# Designing a minibinder against a Nocardia YbjN domain-containing protein

The target is a YbjN domain-containing protein from Nocardia.

Target sequence: MTEGRLADSEIVDLATRLRSFNWSWRLADVSVLVDAFGWQVQTTRPDWGLLDDGFGMASGRVHGRDGAVEGIELRVTDYATDDPHGREQVRDAFAGMAVALSASFGEPSARKPGESAEIRWAGPDTTVQLTRLGNSVRLRLAANDYLRALDRAVELEAEGLL

Starting binder: DEASEAVSFIRELVERAQEVAKKHGIPSELFIMRDDGGNTYFFLEFDGNSFFFEIDPNGNAVEPDDFRLFLRLFRRLSS

This is the structural model for those sequences.
Amino acid sequence: MTEGRLADSEIVDLATRLRSFNWSWRLADVSVLVDAFGWQVQTTRPDWGLLDDGFGMASGRVHGRDGAVEGIELRVTDYATDDPHGREQVRDAFAGMAVALSASFGEPSARKPGESAEIRWAGPDTTVQLTRLGNSVRLRLAANDYLRALDRAVELEAEGLL
Amino acid sequence: DEASEAVSFIRELVERAQEVAKKHGIPSELFIMRDDGGNTYFFLEFDGNSFFFEIDPNGNAVEPDDFRLFLRLFRRLSS
Repeated sequence: MTEGRLADSEIVDLATRLRSFNWSWRLADVSVLVDAFGWQVQTTRPDWGLLDDGFGMASGRVHGRDGAVEGIELRVTDYATDDPHGREQVRDAFAGMAVALSASFGEPSARKPGESAEIRWAGPDTTVQLTRLGNSVRLRLAANDYLRALDRAVELEAEGLL
Repeated sequence: DEASEAVSFIRELVERAQEVAKKHGIPSELFIMRDDGGNTYFFLEFDGNSFFFEIDPNGNAVEPDDFRLFLRLFRRLSS
């Protein structure tokens, strides 16, 4: 671990392995996922689980509905300090990781700029996401059905239709 | 401090949503956890969904899309 983040090659390896890992996507089987990646389960509930991904307590999570996993989110940096230096570290980590992931996965399918910047690389059933969120960077693998519903809900809220 | 104030605000908001949910027979449960670094995590089971959001040690809200989905669900129940 260098400077409290995954190296660019490490995040590419993680994202590649996570996207291609063949498992049930059931909360009841999360131990299979955790064992494969060397993570530690901290808490498991019917519709969510909490993990240590190597960045500390609660650094990883699994969320879902009706026992089905809809997303796996991992913090891939330490929490940065709330000052200009910390913000620069997070911005630089996000940019470097985004370039590395794009080089491996190809051109992103979507980008969302701003305070919570997000880049997506869509696959046929799941989407890899990289997010600069608060004082950290997160990598998520999410089911496309979940993201479609989420994006539609956000769009409707912005239009005042909900 | 700012972190404690932010945590109290989120807890109050969720508790209000749970009261409204109870009136409509919608099950909900809130779990709150704090790690060694002072980060506070909220796990909300609500209307057959799970929502996750977090307050960092400086009081900054980490607002994933889940929090936005929860707020919209709560607004519909409150109208």

Every structure here was modeled, so each effect on binding is a prediction rather than a measurement.

## The binder's first strand and second helix

Predicted binding with F31Q+L69I worsened against the starting design, our initial baseline. Binder Phe31 had rested on target Arg45 and Trp48, and binder Leu69 on target Leu150. The candidate could not be placed reliably, so neither mutation could be singled out.

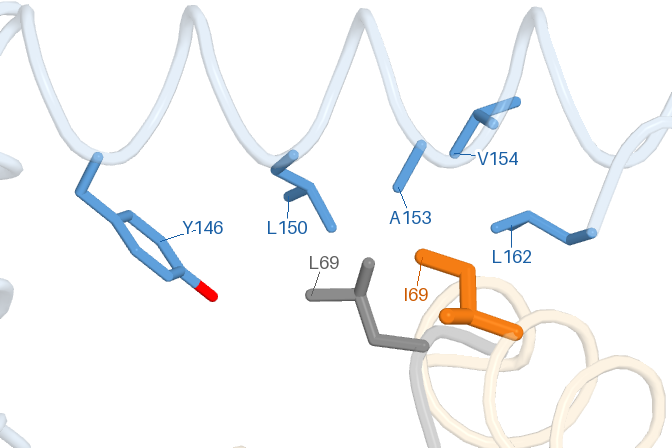
L69I near target Leu150, Ala153 and Val154, with the old side chain gray, the new one orange and target residues blue. Each close-up shows one of several predicted models, with close polar atoms joined by dashes; only those that persist from model to model count as bonds in the text.

For R68E+L69Y, we expected weaker binding than the baseline's. Binder Arg68 had lain against target Val154 and Glu157, so a glutamate there might have met charge repulsion. With the binding geometry uncertain, that remained a guess.

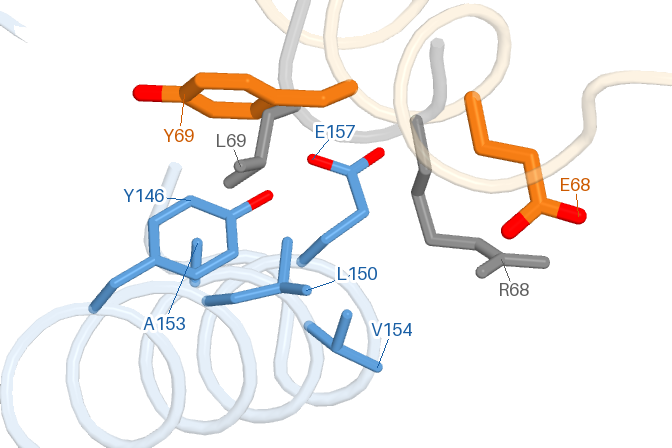
R68E+L69Y near target Leu150, Val154 and Glu157.

## The sheet facing target Arg45 and Trp48

Under F43V, modeled binding was better. On the binder's second strand, Phe43 had touched target Trp48 and Leu50, while valine kept only Trp48. However, binder Phe52 gained contacts with target Trp48 and His63, and binder Glu54 formed a salt bridge to target Arg61. The smaller side chain probably let its neighbors settle closer. This candidate became the baseline.

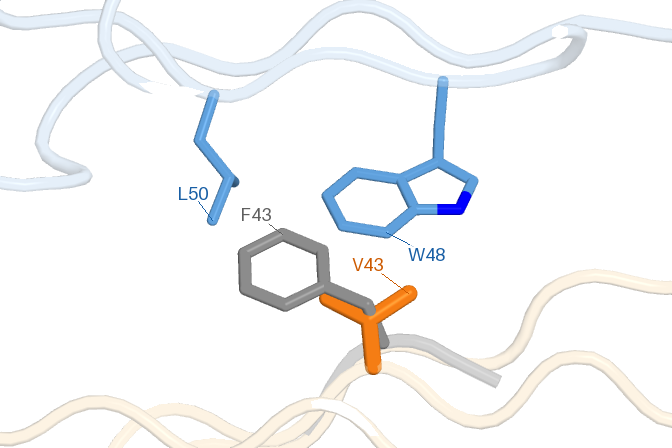
F43V beside target Trp48 and Leu50.

Predicted binding fell with E45R+E54S. Binder Glu45 had formed a salt bridge with target Arg45 and a hydrogen bond with Trp48; arginine paired with target Asp47 instead. On the third strand, binder Glu54 had engaged target Arg61, Arg138 and Tyr79, whereas serine only grazed Arg61. Either loss could have outweighed the new pairing.

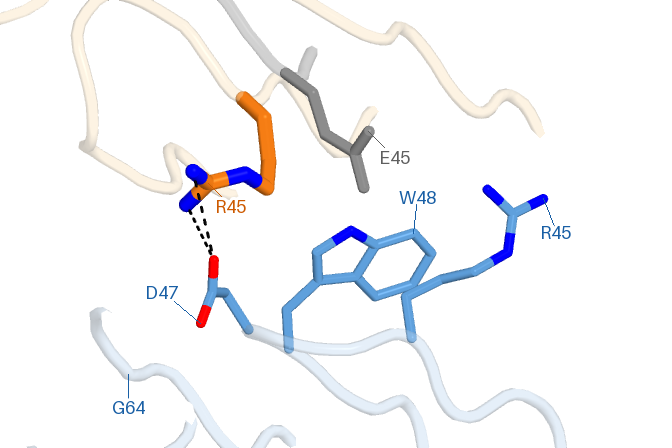
E45R among target Arg45, Asp47 and Trp48.

We expected M33K+E45D to bind more weakly than the baseline. Lysine at binder position 33 traded methionine's contact with target Leu50 for Met57. Binder Asp45 kept its charge but lost glutamate's partners and sat near the similarly charged target Asp47. Reach may have mattered, though the lysine confounded that reading.

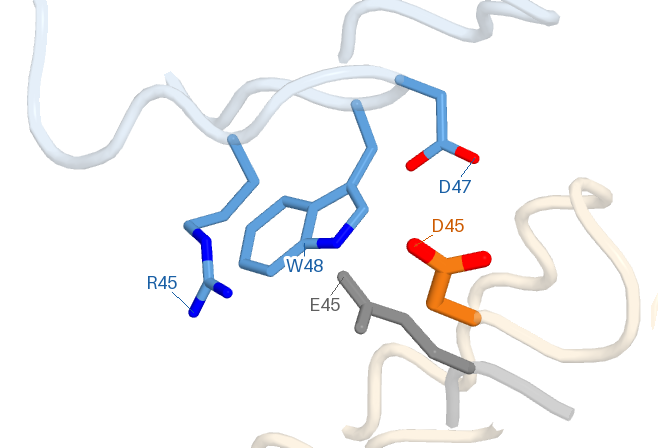
E45D near target Arg45, Asp47 and Trp48.

## The binder's loops and flanking positions

Under E63D, computed binding was essentially unaffected. In the binder's loop, Glu63 had sat close to target Glu73, whereas aspartate touched target Leu133 and paired with Arg138. Binder Asp66 gained a salt bridge to target Arg61, but binder Glu54 lost its bridges to both arginines. The exchanges apparently canceled, and the baseline stayed.

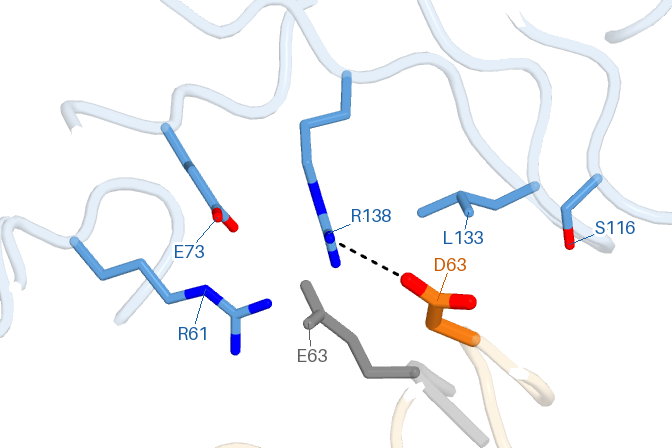
E63D among target Arg61, Glu73, Leu133 and Arg138.

Predicted binding held with R72K+R76G. In the binder's second helix, Lys72 gave up arginine's salt bridge to target Glu157 and leaned on Ala153 and Leu156, while Gly76 lost the contact with target Leu162. New contacts elsewhere, including a hydrogen bond from binder Asp35 to target Tyr79, may have compensated. Neither mutation was kept.

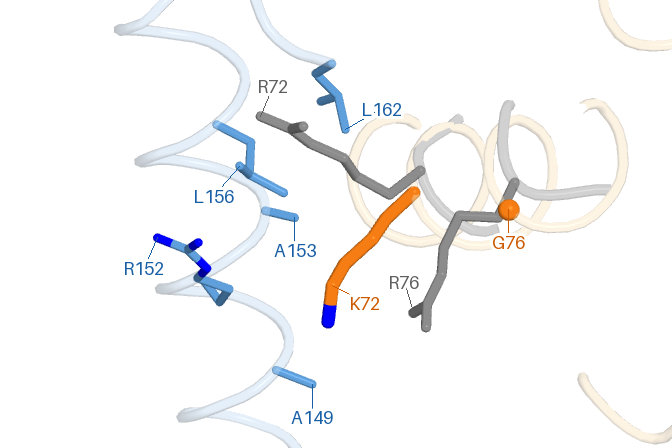
R72K+R76G near target Ala153, Leu156 and Leu162, with the old binder laid onto the new pose.

For F31P+N58M, we expected far weaker binding than the baseline's. Binder Phe31 had covered target Arg45 and Trp48, and loop residue Asn58 had touched target Asp82. Proline lacks a backbone amide hydrogen and could have disrupted the strand, but no trustworthy arrangement emerged to assign blame.

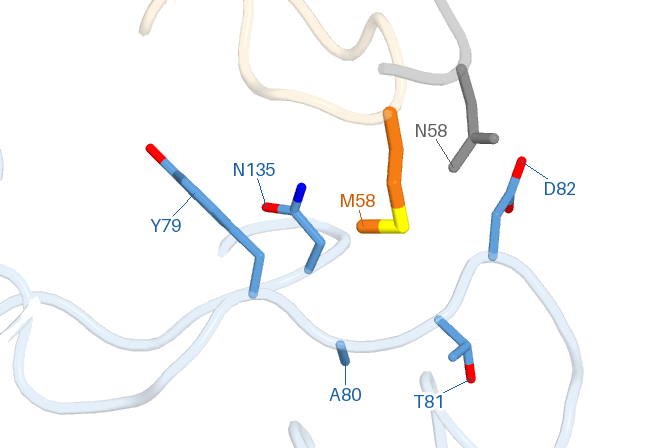
N58M near target Tyr79, Asp82 and Asn135.

Under E54K, modeled binding was far worse. Binder Glu54 had paired with target Arg61 and Arg138 and hydrogen-bonded to Tyr79. The candidate had no dependable placement, but a positive charge facing these arginines plausibly turned attraction into repulsion.

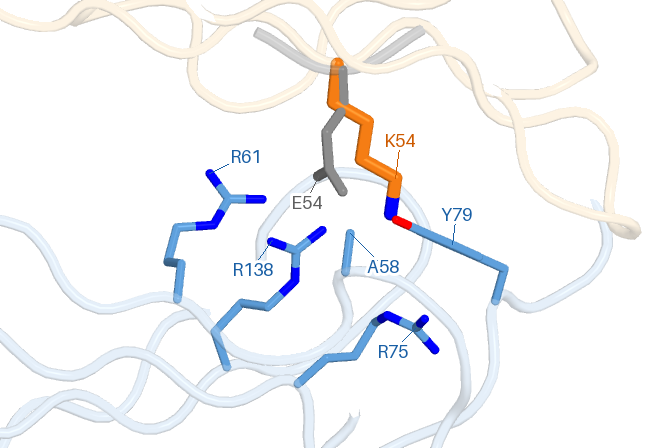
E54K near target Arg61, Tyr79 and Arg138, with the variant laid onto the earlier design's pose.

Predicted binding improved with R34S+L69R. Binder position 34 only brushed target Met57, before and after. Binder Leu69 had rested on target Ala153, while arginine just skimmed Leu150. Elsewhere, binder Glu63 gained a salt bridge to target Arg138 and binder Glu54 lost one to Arg61. These contacts did not clearly explain the gain. Both mutations entered the baseline.

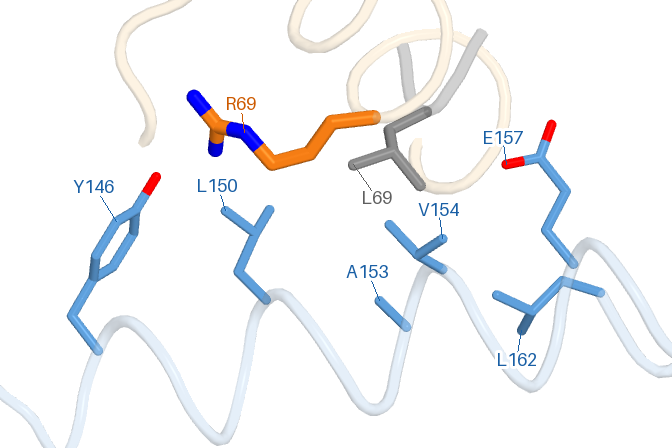
L69R near target Leu150, Ala153 and Glu157.

## Around target Arg61, His63 and Arg138

We expected D56G+E63R to bind on par with the baseline. Glycine removed binder Asp56's faint contact with target Asn135. Binder Glu63 had been bridging target Arg61 and Arg138; arginine faced their like charges but paired with target Glu73, and binder Asp66 picked up Arg61. This mixed patch seemed to accommodate either charge. The baseline was unchanged.

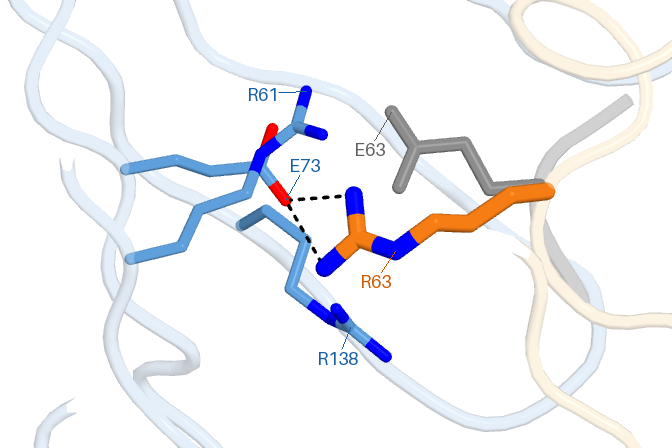
E63R among target Arg61, Glu73 and Arg138.

Under S50I+E63D, computed binding was far better. On the binder's third strand, Ser50 had hardly reached target Asp47 and Trp48, while isoleucine sat against both and also His63. Binder Asp63 kept the bridges to target Arg61 and Arg138, added contact with Leu133 and no longer crowded Glu73.

E63D alone had been neutral on an earlier baseline, which hinted that the added hydrophobic bulk mattered, but S50I was never tested alone. The pair was carried forward.

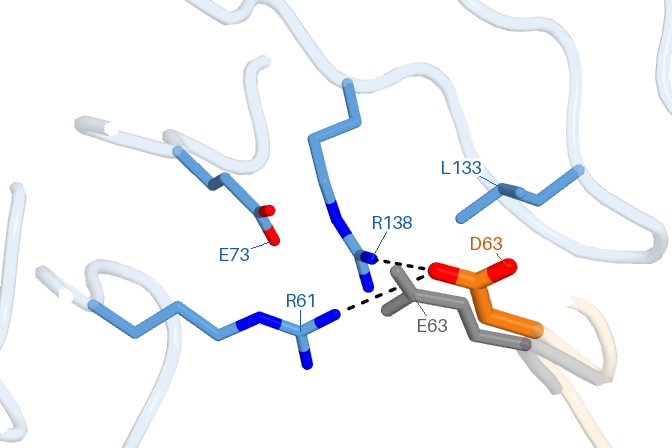
E63D beside target Arg61, Glu73, Leu133 and Arg138.

Predicted binding worsened with V62H. In the binder's loop, Val62 had touched target Asn135. Histidine kept that contact and added a backbone hydrogen bond to target Gly134, but binder Asn58 lost its hydrogen bond to target Asp82. The larger residue may have shifted the loop at a net cost.

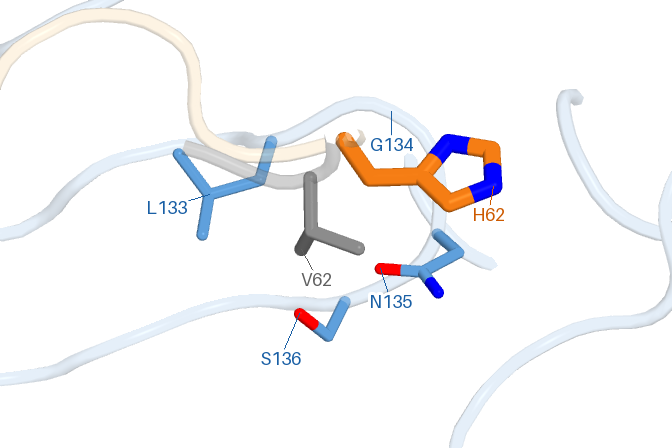
V62H against target Leu133, Gly134 and Asn135.

## Target Tyr79 and the edges of the interface

For Y41M, we expected weaker binding than the baseline's. On the binder's second strand, Tyr41 had rested on target Ala58 and hydrogen-bonded to Tyr79. Methionine touched target Arg61 instead, and binder Asp63 lost its bridge to that arginine. New polar contacts nearby, including binder Asn39 to target Tyr79, apparently could not replace the ring and its hydroxyl.

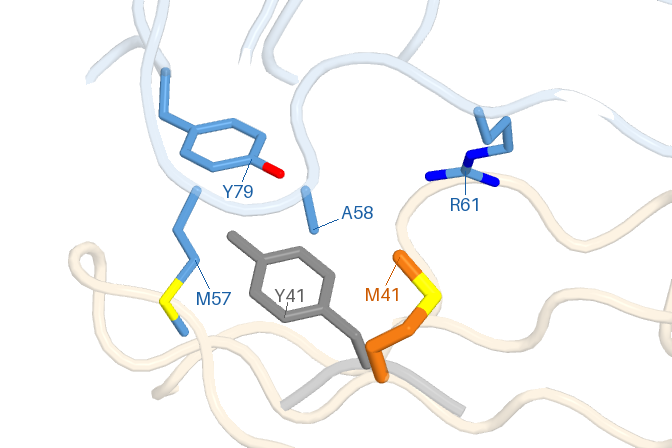
Y41M among target Ala58, Arg61 and Tyr79.

Under R72N, modeled binding was about the same. Binder Arg72's salt bridge to target Glu157 became a hydrogen bond, and binder Arg69 settled on target Leu150. As with the earlier lysine, the bridge appeared dispensable. The baseline kept arginine.

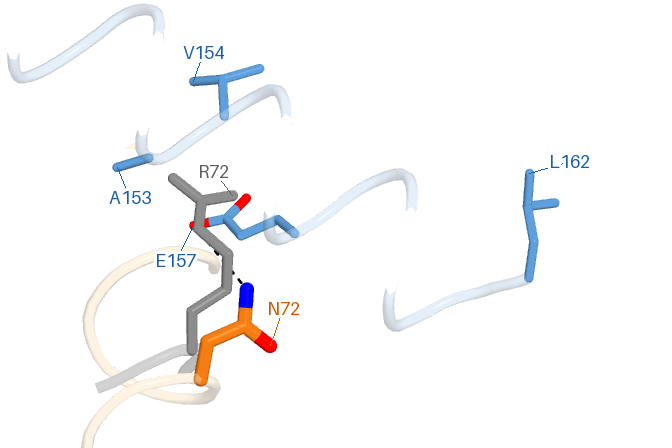
R72N near target Ala153, Val154 and Glu157.

Predicted binding dropped sharply with E54Y. Tyrosine still touched target Tyr79 but lost binder Glu54's hydrogen bond to it and the salt bridge to target Arg138. Packing also loosened at binder Met33, Val43 and Ile50. Together with serine and lysine, this suggested that the site favored a carboxylate.

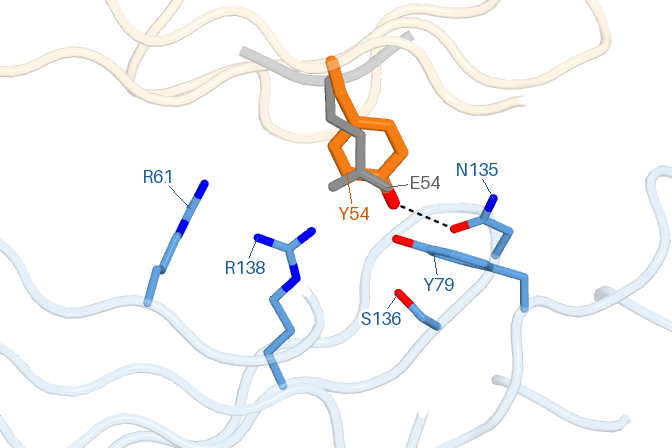
E54Y near target Arg61, Tyr79 and Arg138.

We expected E45D+D63E to bind more weakly than the baseline. Binder Asp45 again lost target Arg45 and Trp48 and approached Asp47, while binder Phe31 slipped off target Arg45. Binder Glu63 kept its arginine partners but left target Leu133 and neared Glu73. Either mutation could have contributed.

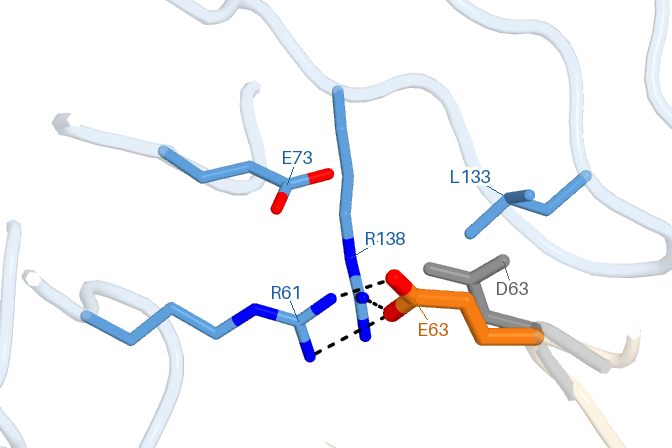
D63E among target Arg61, Glu73, Leu133 and Arg138.

## What the target favors

The best design carried R34S+F43V+S50I+E63D+L69R. It had a confidently modeled interface and was predicted to bind far better than the start.

Final binder: DEASEAVSFIRELVERAQEVAKKHGIPSELFIMSDDGGNTYFVLEFDGNIFFFEIDPNGNAVDPDDFRRFLRLFRRLSS

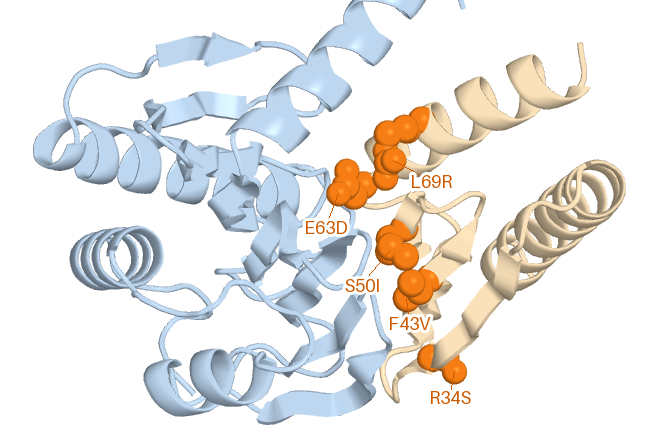
The final complex, with the target pale blue, the binder pale orange and side chains that differ from the start as orange spheres.

The predictions favored a binder sheet with a well-fitted hydrophobic center against target Trp48, Leu50 and His63. Compact valine did better than phenylalanine at binder position 43, alongside Phe31, Met33, Ile50 and Phe52.

Around that center, they favored specific polar partners: binder Glu54 for target Arg138 and Tyr79, binder Tyr41 for target Tyr79, and binder Glu45 for target Arg45 and Trp48. The case for Glu45, like that for Phe31, rested on paired mutations. Aspartate suited binder position 63 near the target's arginines, although that position and helix position 72 tolerated alternatives.

The models argued against replacing binder Glu54, especially with a positive or aromatic residue, and against shortening or reversing the charge of Glu45. They also disfavored methionine at binder position 41 and histidine at 62, where new contacts came at the expense of existing ones.